# Nanobody substitutions against an ArsR/SmtB family regulator

Target, a metalloregulator of the ArsR/SmtB transcription factor family from Ectobacillus ponti: MAISKERFEEVADQLRVLSHPTRLQIMSLLFQNEKMNVSTIHATLDIPQSTASQHISKLKSAGLVQGTRDGLEILYEVNKENVQELKQAIQKAS

Starting nanobody (VHH), numbered sequentially along its chain: QVQLVETGGGLVQPGGSLRLSCTASGFSFSNGAQTWYRQAPGKQRELVAVIMEELGYTNYTDSVRGRFTISRDNTKNMVYLQMNSLKPEDTAVYYCNVPGLNSWGQGTQVTVSS

Here is the predicted structure of the unmutated complex.
């Protein structure tokens, strides 16, 4: 096993965050569309904008999503480096 | 435009197995999550299984964990649900879907009865 105790705890937290259905749907949309603002995310999933914002904030705090300012709005995308590291950790633990 | 078609359902005895298939037209399963849902008569549609290969992630509702396996074949643009050790409680119409799609296919009926 190549995963330190600290890294294992980070992976567990990321998996906990991903286990919520809405957060998984947001991740799926961002993989499919690369970049999206919150208005498009909430409309596509048919959920309140405040709900989408709360879930995006949790994904950002876990390092799975990042935002870039584009004018008056923020475009969200998958943090590809962190997600690749998570996928590798999951594969080593299985 | 985007269409999902479910096949593979049928009548089976308790303890039996079925493999459901989901095919897509108008898009590719190669990115994002794919899901299976089911709806028993008089009940709301419930999530059964999810796969997102880009994360190496699968998950299942508790009642099917260990018995059902979701998988994806990108070469054939297909998603499968292998159902083993079937119980009468698994009787339902099964649907596949993807996040953001607001329409449903016809589904495929699974009936588990002795």
């Amino acid at each position: 096993m190549a995963i330190s105790k600290e890294r294992f705890e980070e992976v567990a937290d990321q998996l906990r965050v991903l286990s919520h259905p809405t957060r998984l749907q947001i991740m799926s949309l961002l993989f499919q569309n690369e970049k999206m603002n919150v208005s498009t995310i909430h409309a596509t999933l048919d959920i309140p904008q405040s709900t989408a914002s709360q879930h995006i904030s949790k994904l950002k705090s876990a390092g799975l999503v990042q935002g870039t300012r584009d004018g008056l709005e923020i475009l969200y995308e998958v943090n590809k480096e962190n997600v690749q590291e998570l996928k590798q950790a999951i594969q080593k633990a299985s | 435009q985007v269409q999902l078609v479910e096949t593979g359902g049928g009548l089976v005895q308790p303890g039996g197995s079925l493999r459901l298939s989901c095919t897509a037209s108008g898009f590719s399963f190669s990115n994002g999550a794919q899901t299976w849902y089911r709806q028993a008569p008089g009940k709301q549609r419930e999530l059964v299984a999810v796969i997102m290969e880009e994360l190496g992630y699968t998950n299942y509702t508790d009642s099917v964990r260990g018995r059902f396996t979701i998988s994806r074949d990108n070469t054939k643009n297909m998603v499968y649900l292998q159902m083993n050790s079937l119980k009468p409680e698994d009787t339902a119409v099964y649907y596949c879907n993807v996040p953001g799609l607001n329409s449903w296919g016809q589904g495929t009926q699974v009936t588990v009865s002795s």

The site was largely helical, centred on the target's Leu24, Met27, Ser28 and Phe31, and the binder met it with all three CDR loops. All structures and binding outcomes here were computed rather than measured. Each design altered the incumbent, the best binder so far, and was compared with it.

## 1. Position 52

With methionine 52 to phenylalanine, the binder was predicted to hold the target more firmly. This CDR2 residue gave up the target's Leu24 but kept Met27, Ser28 and Phe31, where a rigid aromatic ring plausibly fitted better than a flexible chain. The design became the incumbent.

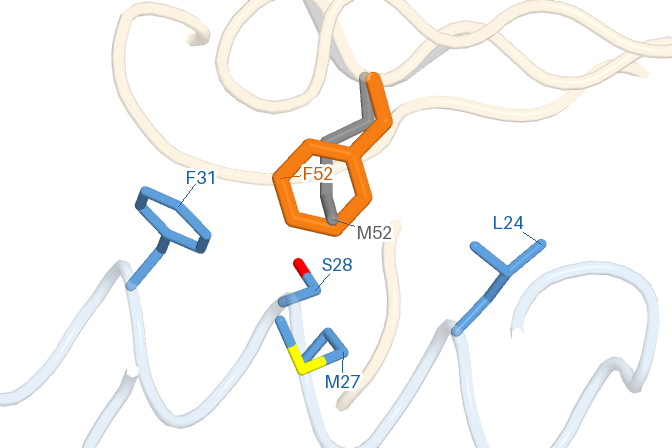
Methionine 52 to phenylalanine beside Leu24, Met27, Ser28 and Phe31, with the old side chain gray, the new one orange and target residues blue. Throughout, dashed lines are the polar contacts of just the one model drawn; some don't hold up in repeat predictions, and the text doesn't count them.

## 2. Position 54

The glutamate 54 to proline variant was a weaker predicted binder than the incumbent. Proline still touched the target's Phe31, but the binder's Leu55 traded that ring for target Leu86 and Lys87. Proline's restricted backbone may have reshaped CDR2.

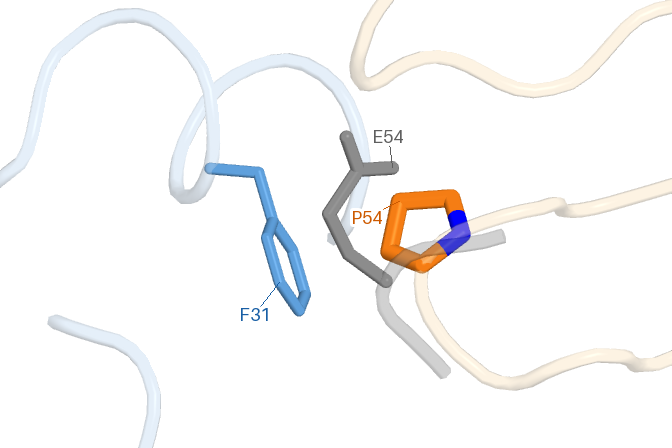
Glutamate 54 to proline beside target Phe31.

## 3. Position 32

One would expect the glycine 32 to tyrosine variant to bind more weakly. This CDR1 glycine had only grazed the target, whereas tyrosine packed against and hydrogen-bonded to target Gln32. The binder's Asn31 reached target Phe31, but its Pro99 lost target Ser28, perhaps outweighing the gains.

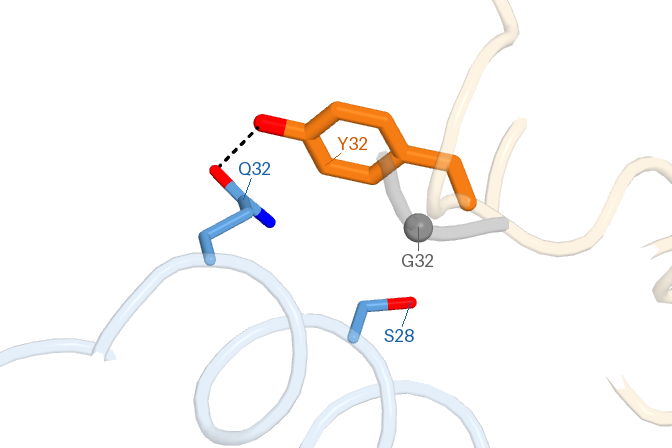
Glycine 32 to tyrosine with target Ser28 and Gln32.

## 4. Position 52

The phenylalanine 52 to isoleucine variant was predicted to bind far less avidly, and could not be placed reliably. Isoleucine is shorter than phenylalanine or methionine and branches near the backbone, so it may have covered the target's Met27, Ser28 and Phe31 poorly.

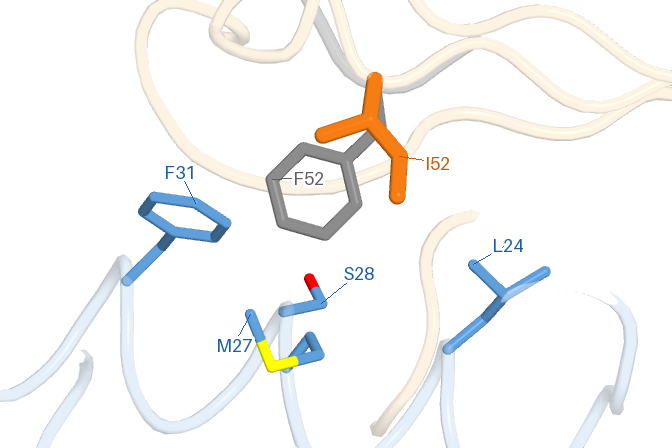
Phenylalanine 52 to isoleucine near target Leu24, Met27, Ser28 and Phe31.

## 5. Positions 52 and 56

Grafting phenylalanine 52 to tryptophan and glycine 56 to glutamate onto the incumbent greatly loosened its predicted grip, leaving no dependable complex. Tryptophan may have been too bulky, but the charge added in CDR2, where glycine had brushed target Lys87 and Ile90, could also have contributed.

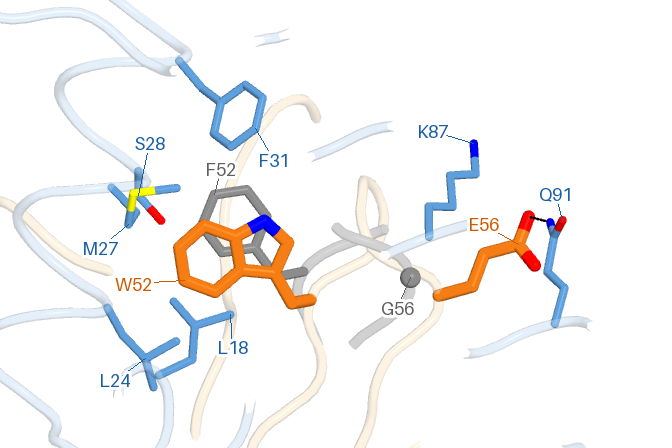
Phenylalanine 52 to tryptophan and glycine 56 to glutamate, with target residues including Met27, Phe31 and Lys87.

## 6. Position 33

After alanine 33 to threonine, the binder was expected to bind far more loosely, and its position became uncertain. This CDR1 alanine's backbone had hydrogen-bonded to target Ser28. Threonine's added bulk or polar hydroxyl may have disturbed that close approach.

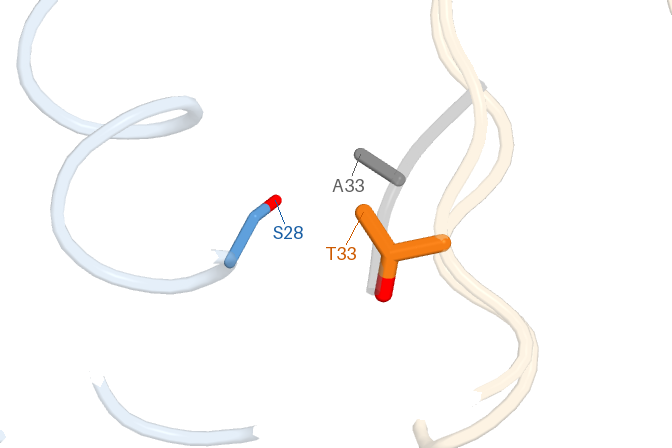
Alanine 33 to threonine near target Ser28.

## 7. Position 54

With glutamate 54 to lysine, the modelled binder held the target about as firmly, and the incumbent stayed. Both side chains lay against the target's Phe31, suggesting that their carbon stems mattered more than their charge in this setting.

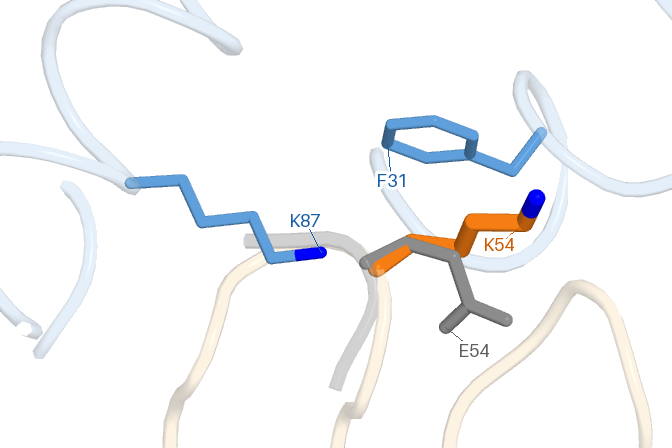
Glutamate 54 to lysine with target Phe31 and Lys87.

## 8. Position 99

The proline 99 to arginine variant was computed to be a weaker binder. In CDR3, proline had rested on the target's Gln25 and Ser28, while arginine touched only Pro21. That nonpolar ring probably offered little to a charged side chain.

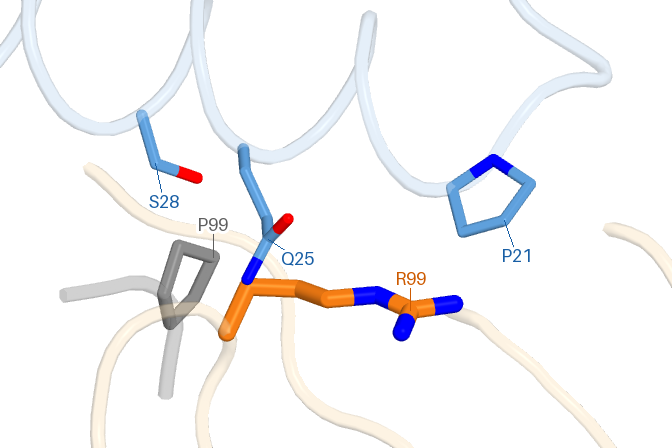
Proline 99 to arginine with target Pro21, Gln25 and Ser28.

## 9. Position 56

One would expect the glycine 56 to aspartate variant to bind about as tightly as the incumbent. Aspartate packed against target Lys87, which glycine had only skimmed, but the opposite charges brought no evident benefit. It was not retained.

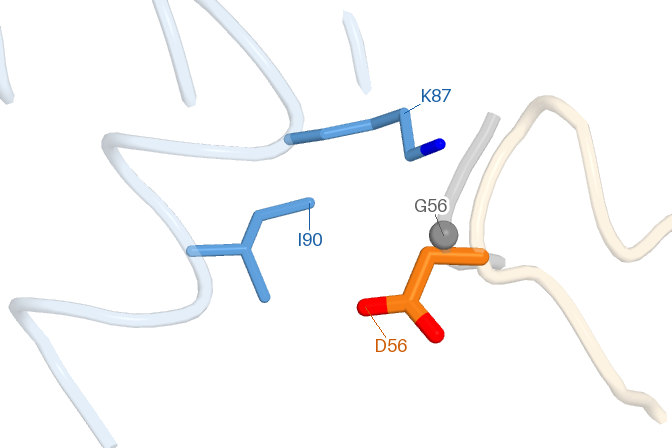
Glycine 56 to aspartate near target Lys87 and Ile90.

## 10. Position 31

The asparagine 31 to aspartate variant was predicted to bind about as well as the incumbent. This CDR1 residue went from grazing target Phe31 and Gln32 to resting on Gln32, apparently too peripheral a change to matter. Asparagine stayed.

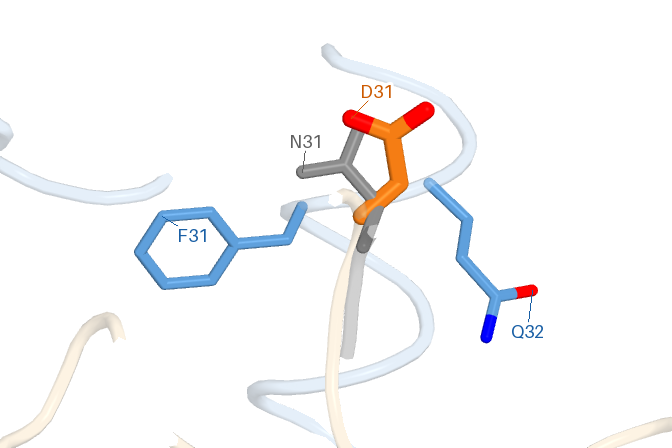
Asparagine 31 to aspartate near target Phe31 and Gln32.

## 11. Position 52

Grafting phenylalanine 52 to tyrosine onto the incumbent sharply weakened its predicted grip, and no credible binding arrangement emerged. Tyrosine adds only a hydroxyl, so the space by target Met27 and Phe31 probably lacked room or a polar partner for it.

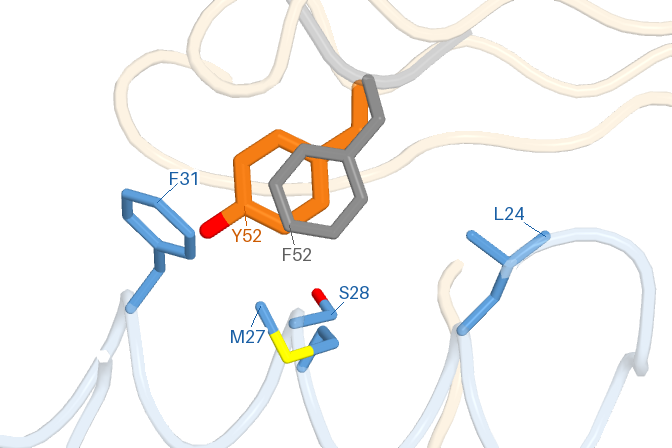
Phenylalanine 52 to tyrosine, laid onto the earlier design's pose, with target Leu24, Met27, Ser28 and Phe31.

## 12. Positions 50 and 52

After valine 50 to serine and phenylalanine 52 to glycine, the binder was expected to bind much more loosely, with no trustworthy placement. Valine had covered target Leu24, and phenylalanine Met27, Ser28 and Phe31. Stripping both greasy CDR2 side chains presumably removed too much packing.

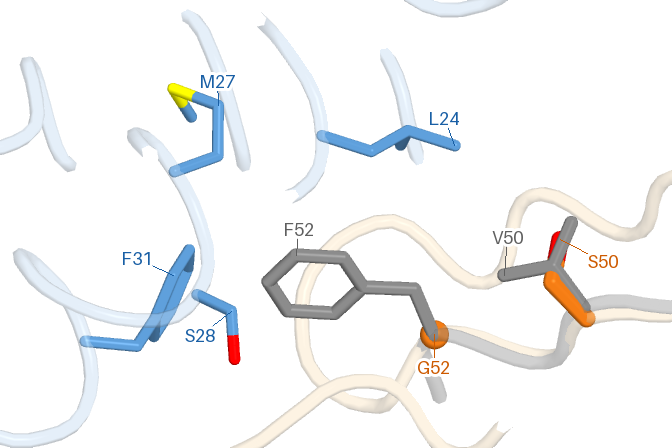
Valine 50 to serine and phenylalanine 52 to glycine, laid onto the earlier design's pose, with target Leu24, Met27, Ser28 and Phe31.

## 13. Positions 52 and 100

With phenylalanine 52 to tyrosine and glycine 100 to isoleucine, the binder was predicted to hold far less firmly and had no reliable position. The CDR3 glycine had lightly touched target Leu29, Thr44 and Leu45. Isoleucine there did not rescue the tyrosine, and its own effect remained unknown.

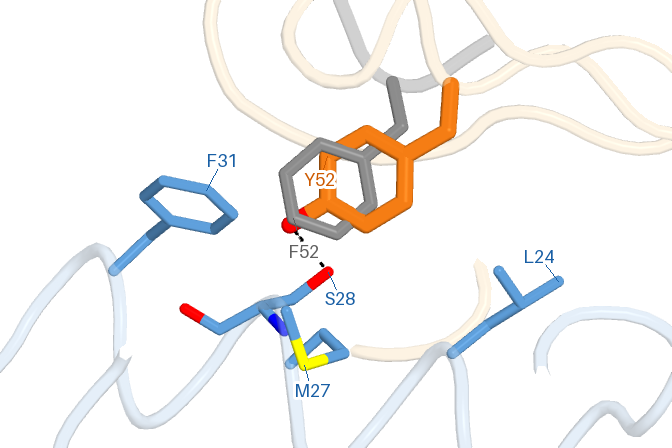
Phenylalanine 52 to tyrosine near target Leu24, Met27, Ser28 and Phe31.

## 14. Positions 52 and 54

The variant combining phenylalanine 52 to tryptophan and glutamate 54 to isoleucine was a much weaker predicted binder, without a convincing complex. Both original residues had leaned on target Phe31. Tryptophan, shared with design 5, was the likelier cause, although it was never tested alone.

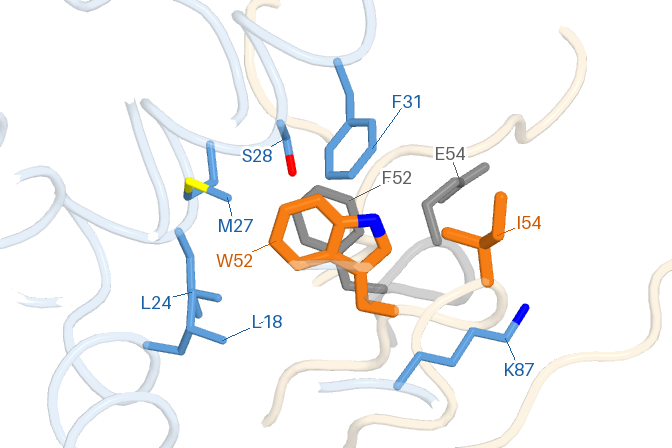
Phenylalanine 52 to tryptophan and glutamate 54 to isoleucine, with target residues including Met27, Phe31 and Lys87.

## 15. Positions 33 and 99

One would expect alanine 33 to valine together with proline 99 to leucine to make binding far tighter. Valine packed against target Leu24, and the backbone hydrogen bond to target Ser28 passed from position 33 to the binder's Asn31, which also reached target Phe31. Leucine left target Ser28, kept Gln25 and added Pro21 and Leu24.

The pair probably formed a hydrophobic cover over Leu24, though neither could be credited alone. Valine resembles threonine in size, so design 6 may have suffered from polarity or from lacking Leu99. This design became the incumbent.

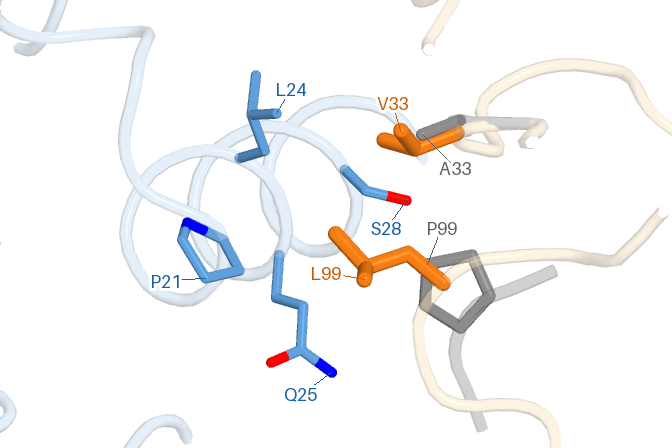
Alanine 33 to valine and proline 99 to leucine, with the old binder laid onto the new pose, beside target Pro21, Leu24, Gln25 and Ser28.

## 16. Position 54

The glutamate 54 to proline variant of this incumbent was predicted to bind less avidly. Proline kept target Phe31, the binder's Asn31 hydrogen-bonded to that residue's backbone, and its Phe52 reached target Leu24. However, binder Leu55 lost target Met27, and binder Tyr57 lost a hydrogen bond to target Ser19, again suggesting a distorted CDR2.

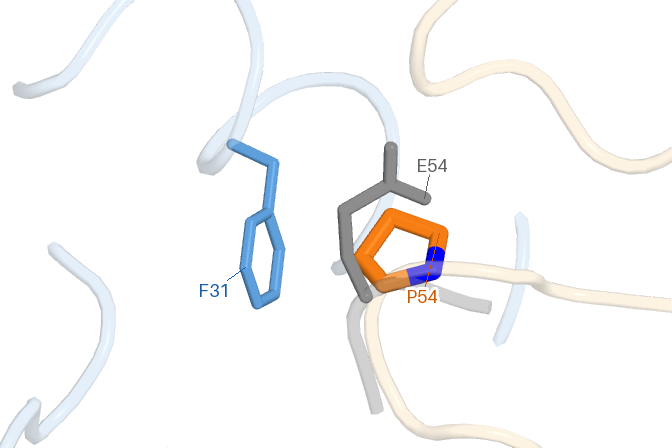
Glutamate 54 to proline against target Phe31.

## 17. Positions 56 and 99

Grafting on glycine 56 to lysine and leucine 99 to valine greatly loosened the predicted grip and left the placement unresolved. Valine may have been too short to span target Pro21, Leu24 and Gln25, or lysine may have been repelled by target Lys87.

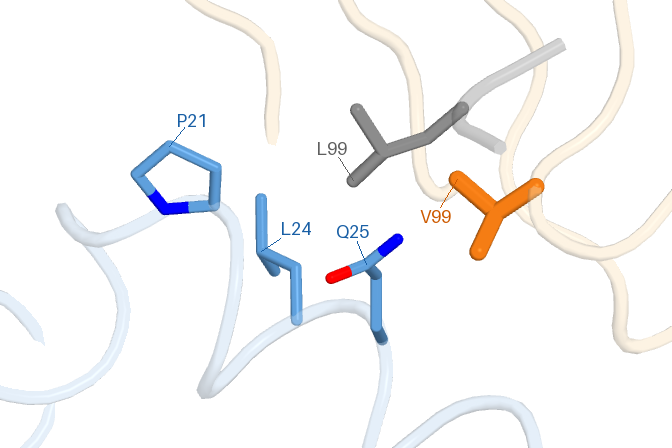
Leucine 99 to valine near target Pro21, Leu24 and Gln25.

## 18. Position 54

After glutamate 54 to lysine, the binder was expected to bind far more loosely, unlike in design 7. Lysine still lay on target Phe31, and binder Phe52 gained target Leu24, so the contacts did not explain the drop.

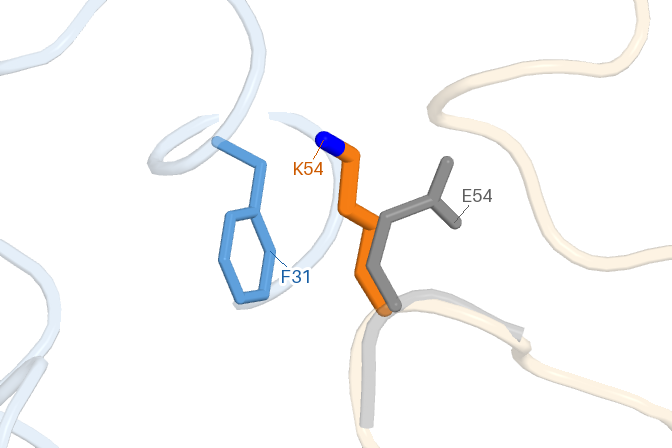
Glutamate 54 to lysine beside target Phe31.

## 19. Position 32

With glycine 32 to tyrosine, the binder was predicted to hold the target more firmly. Where glycine had skimmed target Ser28, tyrosine packed against and hydrogen-bonded to target Gln32. Unlike in design 3, no other contact was lost, perhaps because Leu99 did not rely on Ser28 as Pro99 had. The substitution was kept.

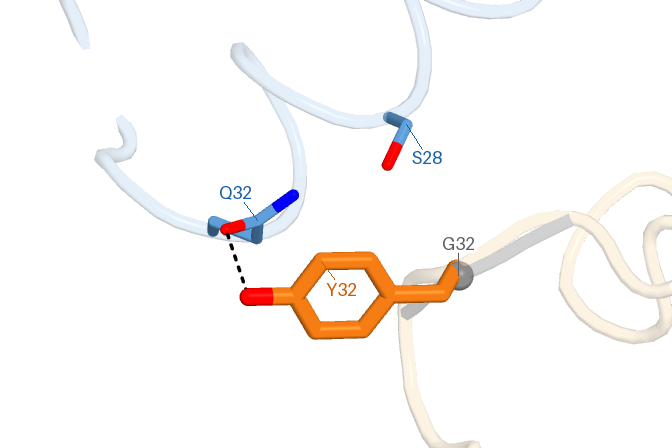
Glycine 32 to tyrosine beside target Ser28 and Gln32.

## What the target wants from a binder

Design 19 was the best overall, carrying Tyr32, Val33, Phe52 and Leu99. Its modelled interface was confident, and its predicted binding was far stronger than at the start.

Final sequence: QVQLVETGGGLVQPGGSLRLSCTASGFSFSNYVQTWYRQAPGKQRELVAVIFEELGYTNYTDSVRGRFTISRDNTKNMVYLQMNSLKPEDTAVYYCNVLGLNSWGQGTQVTVSS

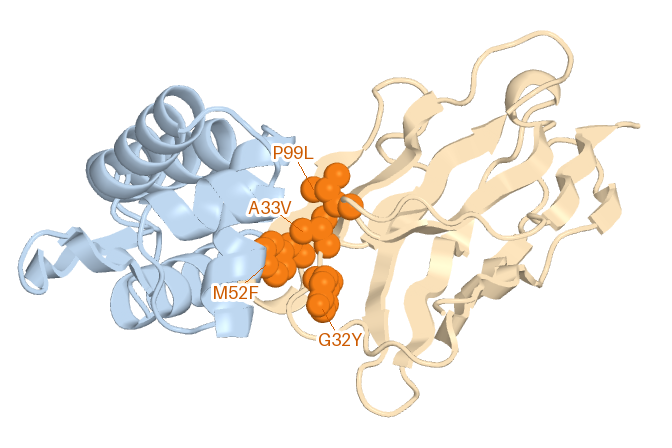
The final complex, with the target pale blue, the binder pale orange and side chains that differ from the start as orange spheres.

The predictions favored hydrophobic coverage of the target's helical face: binder Phe52 against Met27, Ser28 and Phe31, with binder Val33 and Leu99 together over Leu24. The binder's Leu55 and Tyr57, never varied, extended that coverage to target Leu15, Leu18 and Val83. Hydrogen bonds linked binder Asn31's backbone to target Ser28, Tyr57 to target Ser19, and Tyr32 to target Gln32, although Tyr32 helped only once Val33 and Leu99 were present.

On the binder, the predictions disfavored isoleucine or tyrosine at 52, and probably tryptophan or glycine, along with threonine at 33 and arginine at 99. Glutamate was the safest choice at 54, where proline hurt twice and lysine's effect depended on the rest of the design. Aspartate at 31 or 56 offered no predicted gain.